User: How can a small helical binder cover exposed hydrophobic side chains while satisfying the charged and polar groups around them? The site is on a bacterial DUF4180 domain-containing protein.

Target: MGINYNTENKKNFFFVKSHGKGDGLDEVSSYAREIAELCKKQGHCNRLIDETDRQYVMGEVLDLYKLANFFKTLDLSSFHIAIICPPKYIEHIRFLETTANNRGMNIKFFLESSSAEHWLL

Starting binder: MSKEAKKYIKEAKELLKKPPDDESMDKFLKLLEKVYKSGDKEAIKEMIKLWSKFDKAYQKAKQQ

Folding the sequences together gives this model.
């Protein structure tokens, strides 16, 4: 897997720091599933995911649509998920954010960690 | 907003005028792709608003 990450149980949220390049929908989906499973093992957890060192493979809109539908299968509706995004992807990722939230999720992308942490509290 | 991006937004608004189906979903996603490829940030923001309305209507239609 081209996506590598470390995790930390913080007082108010589950923290993930990831880096590397995902090669497509399957790799990003596997990464998202792994994080969701780790969070479930820790009980109820909002998430702060630092992806500032990621290289997003920005596929077609259809791929992001499929990814949002996949996120629904991960039972994420009860938690807030803040993701810190590399600046060059922010406009493109708003499609994924909107599509996921239309499916009852609470996912938001931020440019700065302080804004993301504030939104989780 | 560019003239090309305004055309794609107009087409998306036309798709919103009728009940959505799988054909119109495919067309909407293709229009979204064209707007993203244009790089027009204002058009992308507008298209995301239209997409949210269309996607919600599509989800509701599929439940019947």
């Amino acid at each position: 897997m081209g996506i590598n990450y470390n995790t930390e149980n913080k007082k108010n949220f589950f923290f993930v720091k990831s880096h590397g390049k995902g090669d497509g929908l399957d790799e990003v989906s596997s990464y998202a599933r792994e994080i969701a499973e780790l969070c479930k093992k820790q009980g109820h957890c909002n998430r702060l995911i630092d992806e500032t060192d990621r290289q997003y493979v920005m596929g077609e809109v259809l791929d992001l649509y499929k990814l949002a539908n996949f996120f629904k299968t991960l039972d994420l509706s009860s938690f807030h998920i803040a993701i810190i995004c590399p600046p060059k992807y922010i406009e493109h990722i708003r499609f994924l954010e909107t599509t996921a939230n239309n499916r009852g999720m609470n996912i938001k992308f931020f440019l700065e960690s302080s804004s993301a942490e504030h939104w989780l509290l | 907003m560019s003239k090309e991006a305004k055309k794609y937004i107009k087409e998306a608004k036309e798709l919103l005028k009728k009940p959505p189906d799988d054909e119109s979903m495919d067309k909407f996603l293709k229009l979204l792709e064209k707007v993203y490829k244009s790089g027009d940030k204002e058009a992308i923001k507008e298209m995301i608003k239209l997409w949210s309305k269309f996607d919600k209507a599509y989800q509701k239609a599929k439940q019947q």

Reply: It needs a face of mixed chemistry. Here, binder helices 2 and 3 cover target Val61, Tyr65 and Phe95, with salt bridges to target Glu91 and Arg103. All structures and binding effects here are computed predictions, not measurements.

User: Binder Tyr36 touches target Val61, His92 and Phe95 and hydrogen-bonds to the target backbone; binder Ile48 touches target Phe95 and Thr98. Does Tyr36→Ser with Ile48→Leu raise, lower or preserve binding?

Reply: It lowers predicted binding. Ser36 only grazes the target and Leu48 keeps just target Phe95, although binder Gln59 gains target Arg103. Lost packing probably matters, but neither mutation is isolated.

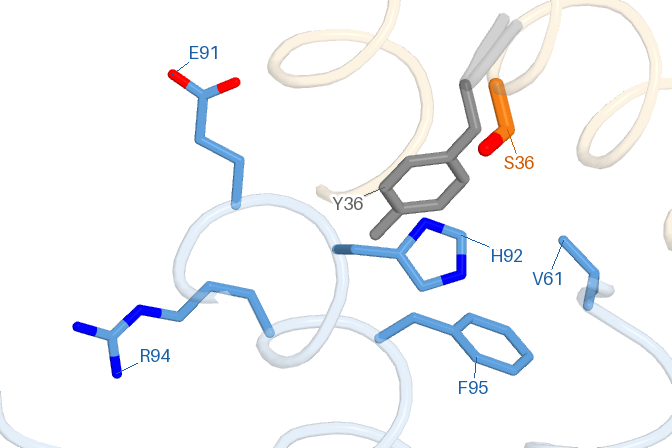
Tyr36→Ser near target Val61, His92 and Phe95, with the old side chain gray, the new orange and target residues blue. These views use one predicted model apiece and draw its polar contacts as dashes; the text follows the consensus of the predictions, so the two can differ.

User: Besides Ile48, binder Asp55 bonds with target Asn102 and Arg103, which binder Lys56 and Gln59 respectively touch and graze. Does the Ile48→Phe, Asp55→Glu, Lys56→Phe, Gln59→Met mutant bind more strongly?

Reply: No, it is predicted to bind far more weakly. No reliable placement emerges, so contacts cannot explain why.

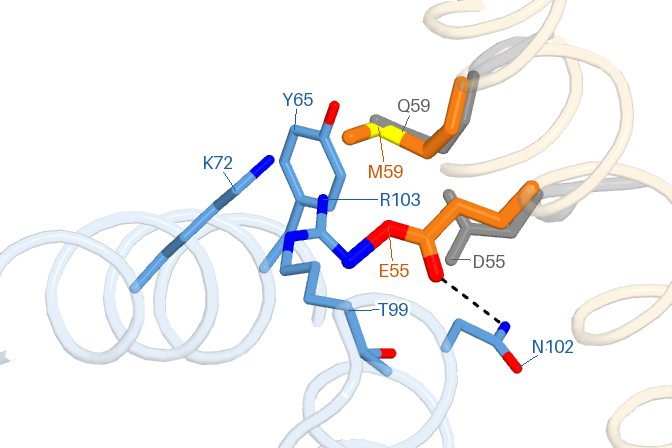
Asp55→Glu and Gln59→Met near target Asn102 and Arg103.

User: Binder Tyr58 grazes target Tyr65. Is Tyr58→Glu better, worse or equivalent?

Reply: Equivalent in the prediction, and not kept. Glu58 makes no lasting contact, while binder Gln59 settles against target Arg103. Position 58 seems peripheral.

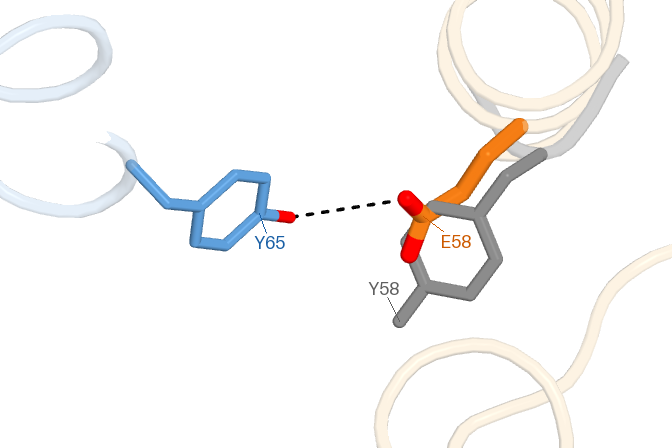
Tyr58→Glu near target Tyr65.

User: Binder Leu29 meets target Tyr65 and Phe95, and binder Glu33 meets target Glu60 and Val61. What do Leu29→Ala and Glu33→Asp do alongside Asp55→Asn and Lys56→Arg, by target Asn102?

Reply: They sharply lower predicted binding, leaving the docking uncertain. Shorter side chains and a neutralized Asp55 might both contribute.

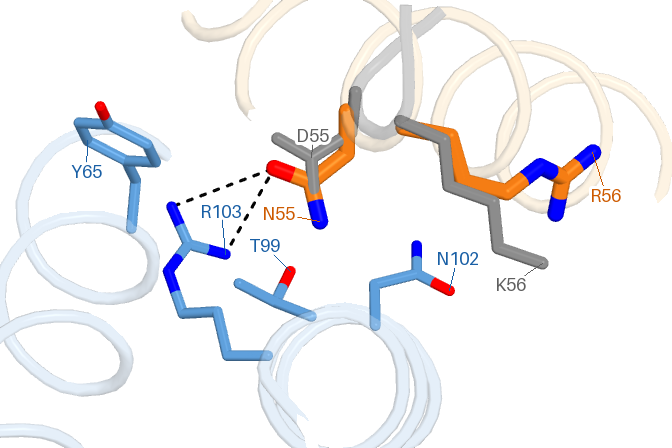
Asp55→Asn and Lys56→Arg near target Asn102 and Arg103.

User: Binder Gln59 brushes target Arg103. Does Gln59→Asp strengthen binding?

Reply: No, modelled binding is weaker. Asp59 finds no stable partner despite the nearby positive charge. It may be too short, though so faint a lost contact explains little.

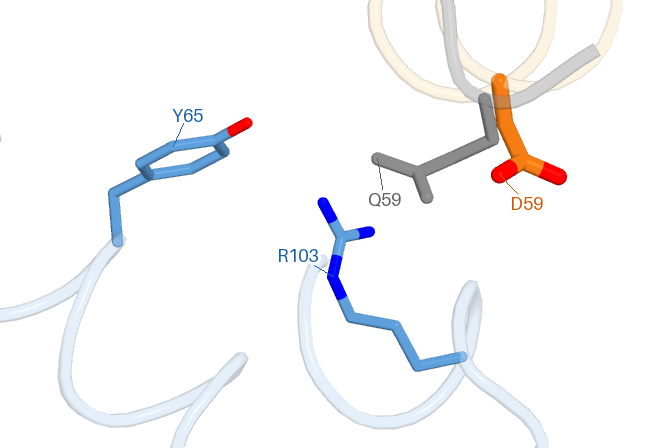
Gln59→Asp near target Tyr65 and Arg103.

User: Binder Ile44 grazes target Glu91. How does Ile44→Asn fare with Leu29→Phe and Ile48→Glu, both by target Phe95, and Asp55→Gln, by target Arg103?

Reply: It makes a far worse predicted binder, without a dependable pose. Putting polar groups in place of hydrophobic ones may contribute. The start remains the running best.

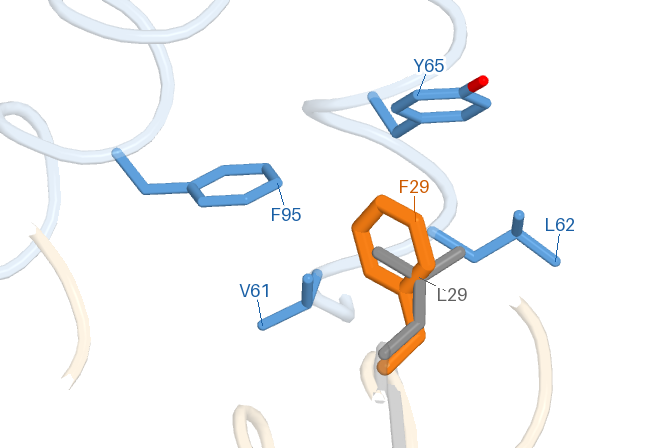
Leu29→Phe, overlaid on the earlier pose, near target Val61, Tyr65 and Phe95.

User: Binder Glu33 hydrogen-bonds to the backbone of target Val61; binder Lys45 has no regular partner. Does Glu33→Gln with Lys45→Arg raise, lower or preserve binding?

Reply: It raises predicted binding, making this the running best. Gln33 keeps the old contacts, and Arg45 forms a salt bridge with target Glu91. Either that bridge or removing a negative charge beside target Glu60 could help.

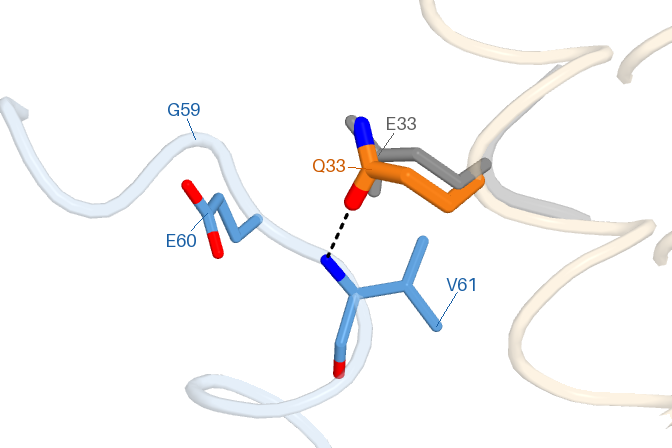
Glu33→Gln near target Gly59, Glu60 and Val61.

User: Binder Leu29, Arg45, Ile48 and Lys56 now touch target Tyr65 and Phe95, Glu91, Arg94 and Asn102, respectively. Does the Leu29→Phe, Arg45→Lys, Ile48→Ala, Lys56→Asp mutant bind more tightly?

Reply: No, much weaker binding is expected. Phe29 trades target Phe95 for Val61, Lys45 touches without a salt bridge, Ala48 loses contact and Asp56 nearly does. Binder Met25, Tyr36 and Trp51 also lose interactions, suggesting that the whole face loosens.

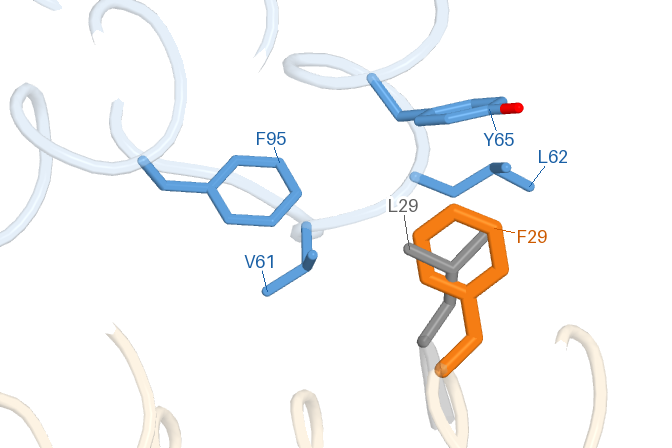
Leu29→Phe near target Val61, Leu62, Tyr65 and Phe95.

User: Binder Trp51 lies against target Tyr65 and Phe95 and hydrogen-bonds to target Thr99; binder Ser52 skims target Thr98 and Asn102. Evaluate Trp51→Tyr and Ser52→Thr with Tyr36→Ala and Arg45→Ile, by target His92 and Glu91.

Reply: A far worse binder, as computed, with no trustworthy placement. Shrinking two large aromatics plausibly leaves hydrophobic surface uncovered.

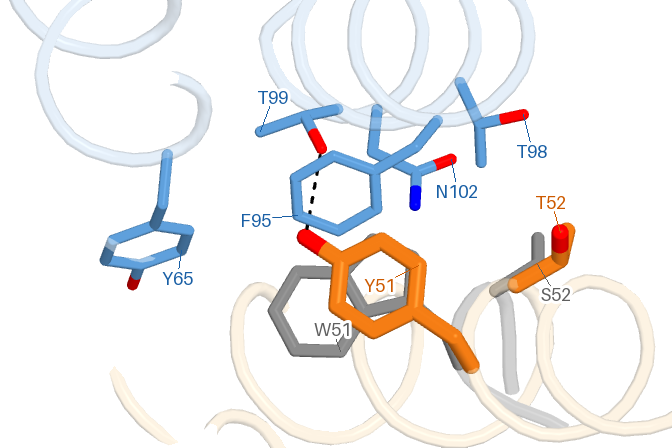
Trp51→Tyr and Ser52→Thr near target Phe95, Thr98 and Thr99.

User: Binder Tyr36 covers target Val61, His92 and Phe95, and hydrogen-bonds to the histidine's backbone. What does Tyr36→Met do to binding?

Reply: It raises it in the prediction and is carried forward. Met36 touches target Val61 and His92, bonding to the latter through its own backbone. Flexible methionine may fit better, but the contacts don't explain the gain: binder positions 29 and 36 lose packing against target Phe95, as does binder Trp51 against target Thr99.

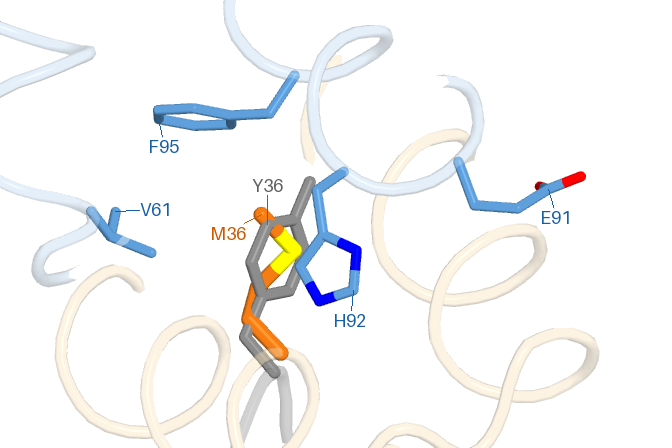
Tyr36→Met near target Val61, His92 and Phe95.

User: Binder Leu32 touches target Val61 and Phe95, and binder Glu46 has no steady partner. Binder Ser52's backbone bonds to target Asn102, while binder Gln59 grazes target Tyr65 and Arg103. Is the Leu32→Val, Glu46→Lys, Ser52→Arg, Gln59→Leu mutant stronger?

Reply: Yes, it is predicted to bind more strongly and becomes the running best. Val32 keeps its partners, Lys46 stays free, Arg52 adds packing and a hydrogen bond with target Thr98, and Leu59 rests on target Asn102 and Arg103. Binder Leu29 and Met36 regain target Phe95, and binder Trp51 gains target Thr98. Broader coverage probably helps, though no single mutation can take credit.

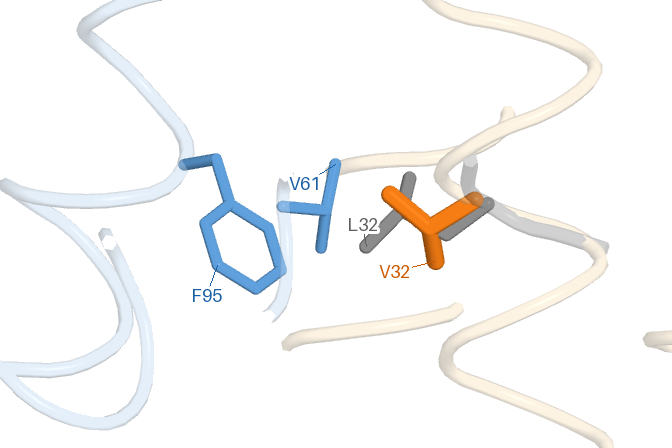
Leu32→Val near target Val61 and Phe95.

User: Binder Leu29 and Val32 share target Phe95, binder Gln33 bonds to the backbone of target Gly59 and Val61, and binder Asp55 pairs with target Arg103. Evaluate Leu29→Phe, Val32→Thr, Gln33→Phe and Asp55→Thr together.

Reply: A far worse predicted binder, with no clear docking. Phenylalanine's side chain cannot make glutamine's hydrogen bonds, nor can threonine form a salt bridge, which may contribute.

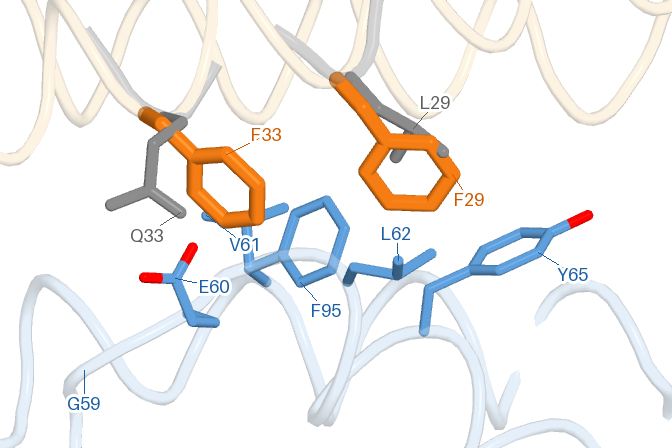
Leu29→Phe and Gln33→Phe, overlaid on the earlier pose, near target Gly59, Val61 and Tyr65.

User: Binder Lys56 leans on target Asn102. Does Lys56→Arg raise, lower or preserve binding?

Reply: It preserves modelled binding and is not kept. Arg56 makes the same contact, so either long, positive side chain seems adequate.

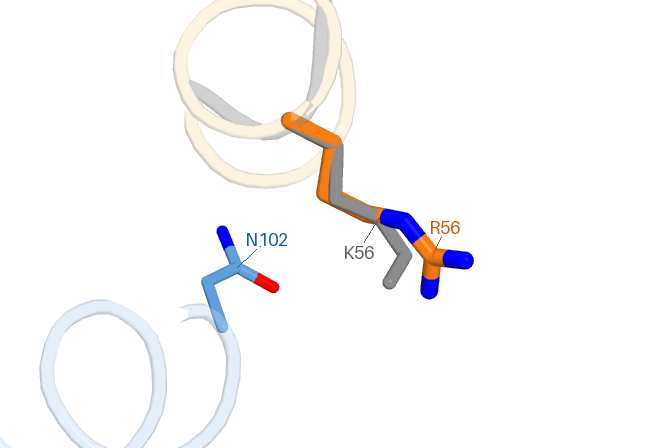
Lys56→Arg near target Asn102.

User: Binder Ile44 now sits against target Glu91 and His92. Does the Ile44→Tyr mutant bind more strongly?

Reply: No, it is predicted to be comparable, so Ile44 stays. Tyr44 adds a hydrogen bond to the backbone of target His92, perhaps offset by binder Gln33 and Met36 losing hydrogen bonds and Met36 leaving target Phe95.

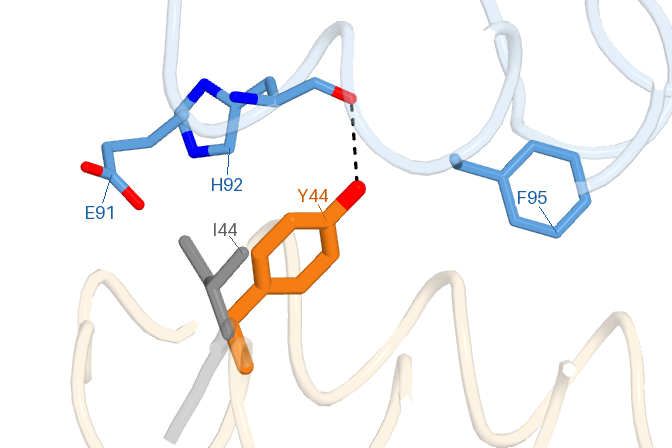
Ile44→Tyr near target Glu91, His92 and Phe95.

User: Binder Leu29 and Ile48 contact target Phe95, while binder Arg52 and Asp55 hold target Thr98, Asn102 and Arg103. Is the Leu29→Ile, Ile48→Met, Arg52→Lys, Asp55→Ser mutant better, worse or equivalent?

Reply: Far worse by prediction, and its position is too uncertain to reveal contacts. Losing aspartate's charge is one possible cause.

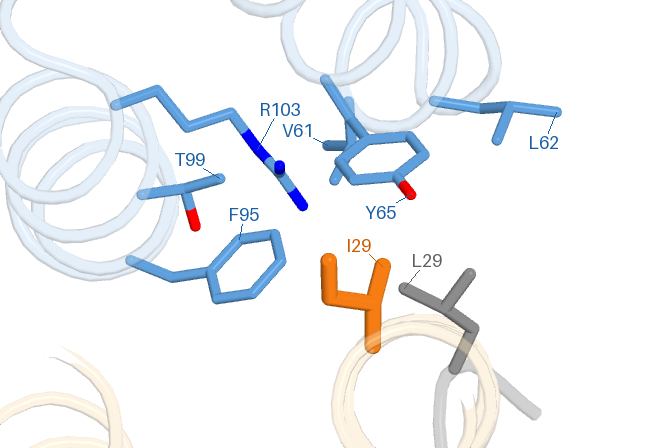
Leu29→Ile near target Val61, Tyr65 and Phe95.

User: Binder Arg45 forms a salt bridge with target Glu91. How does Arg45→Lys affect binding?

Reply: It preserves predicted binding, leaving the running best unchanged. Lys45 only brushes target Glu91, and binder Gln33 loses its bond to target Gly59. The bridge therefore seems dispensable here.

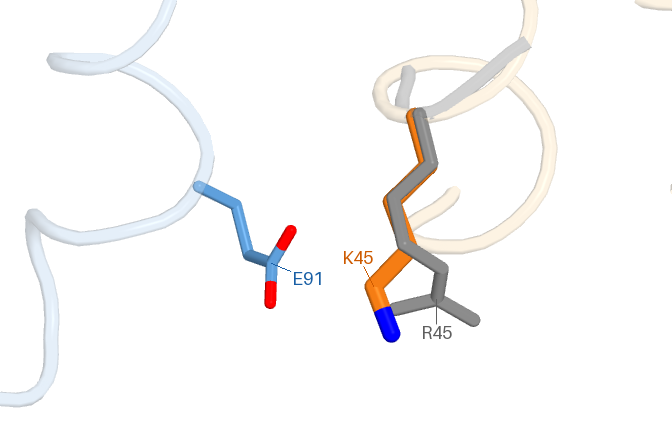
Arg45→Lys near target Glu91.

User: Which design is best overall?

Reply: The one carrying Leu32→Val, Glu33→Gln, Tyr36→Met, Lys45→Arg, Glu46→Lys, Ser52→Arg and Gln59→Leu. It has a confidently modelled interface and is predicted to bind far better than the start.

Final binder: MSKEAKKYIKEAKELLKKPPDDESMDKFLKLVQKVMKSGDKEAIRKMIKLWRKFDKAYLKAKQQ

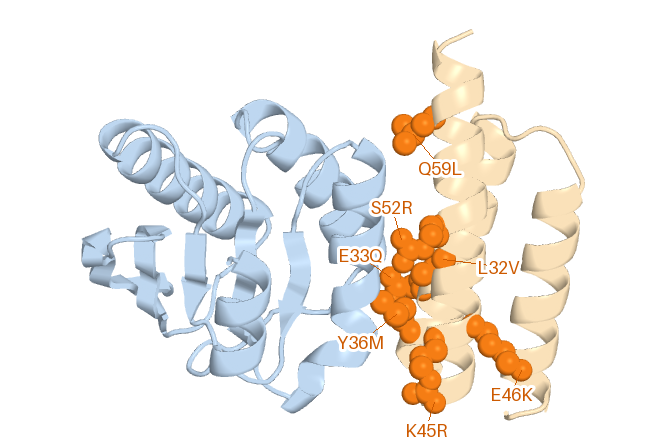
The final complex, with the target pale blue, the binder pale orange and mutated side chains as orange spheres.

User: What does this target want from a binder?

Reply: The predictions favor a hydrophobic center of binder Leu29, Val32, Met36, Ile48 and Trp51 over target Val61, Tyr65 and Phe95. Around it, they favor binder Gln33 against the target loop's backbone, binder Arg52 on target Thr98, and binder Asp55 and Leu59 by target Asn102 and Arg103. Binder positions 44, 45, 56 and 58 each tolerate the single substitution tried.

The predictions disfavor aspartate at binder position 59. Every mutant that replaces binder Leu29, Ile48 or Asp55, or puts a small residue at 36, also fares worse. Those mutations always come with others, so their individual costs are uncertain, but the predictions favor avoiding them.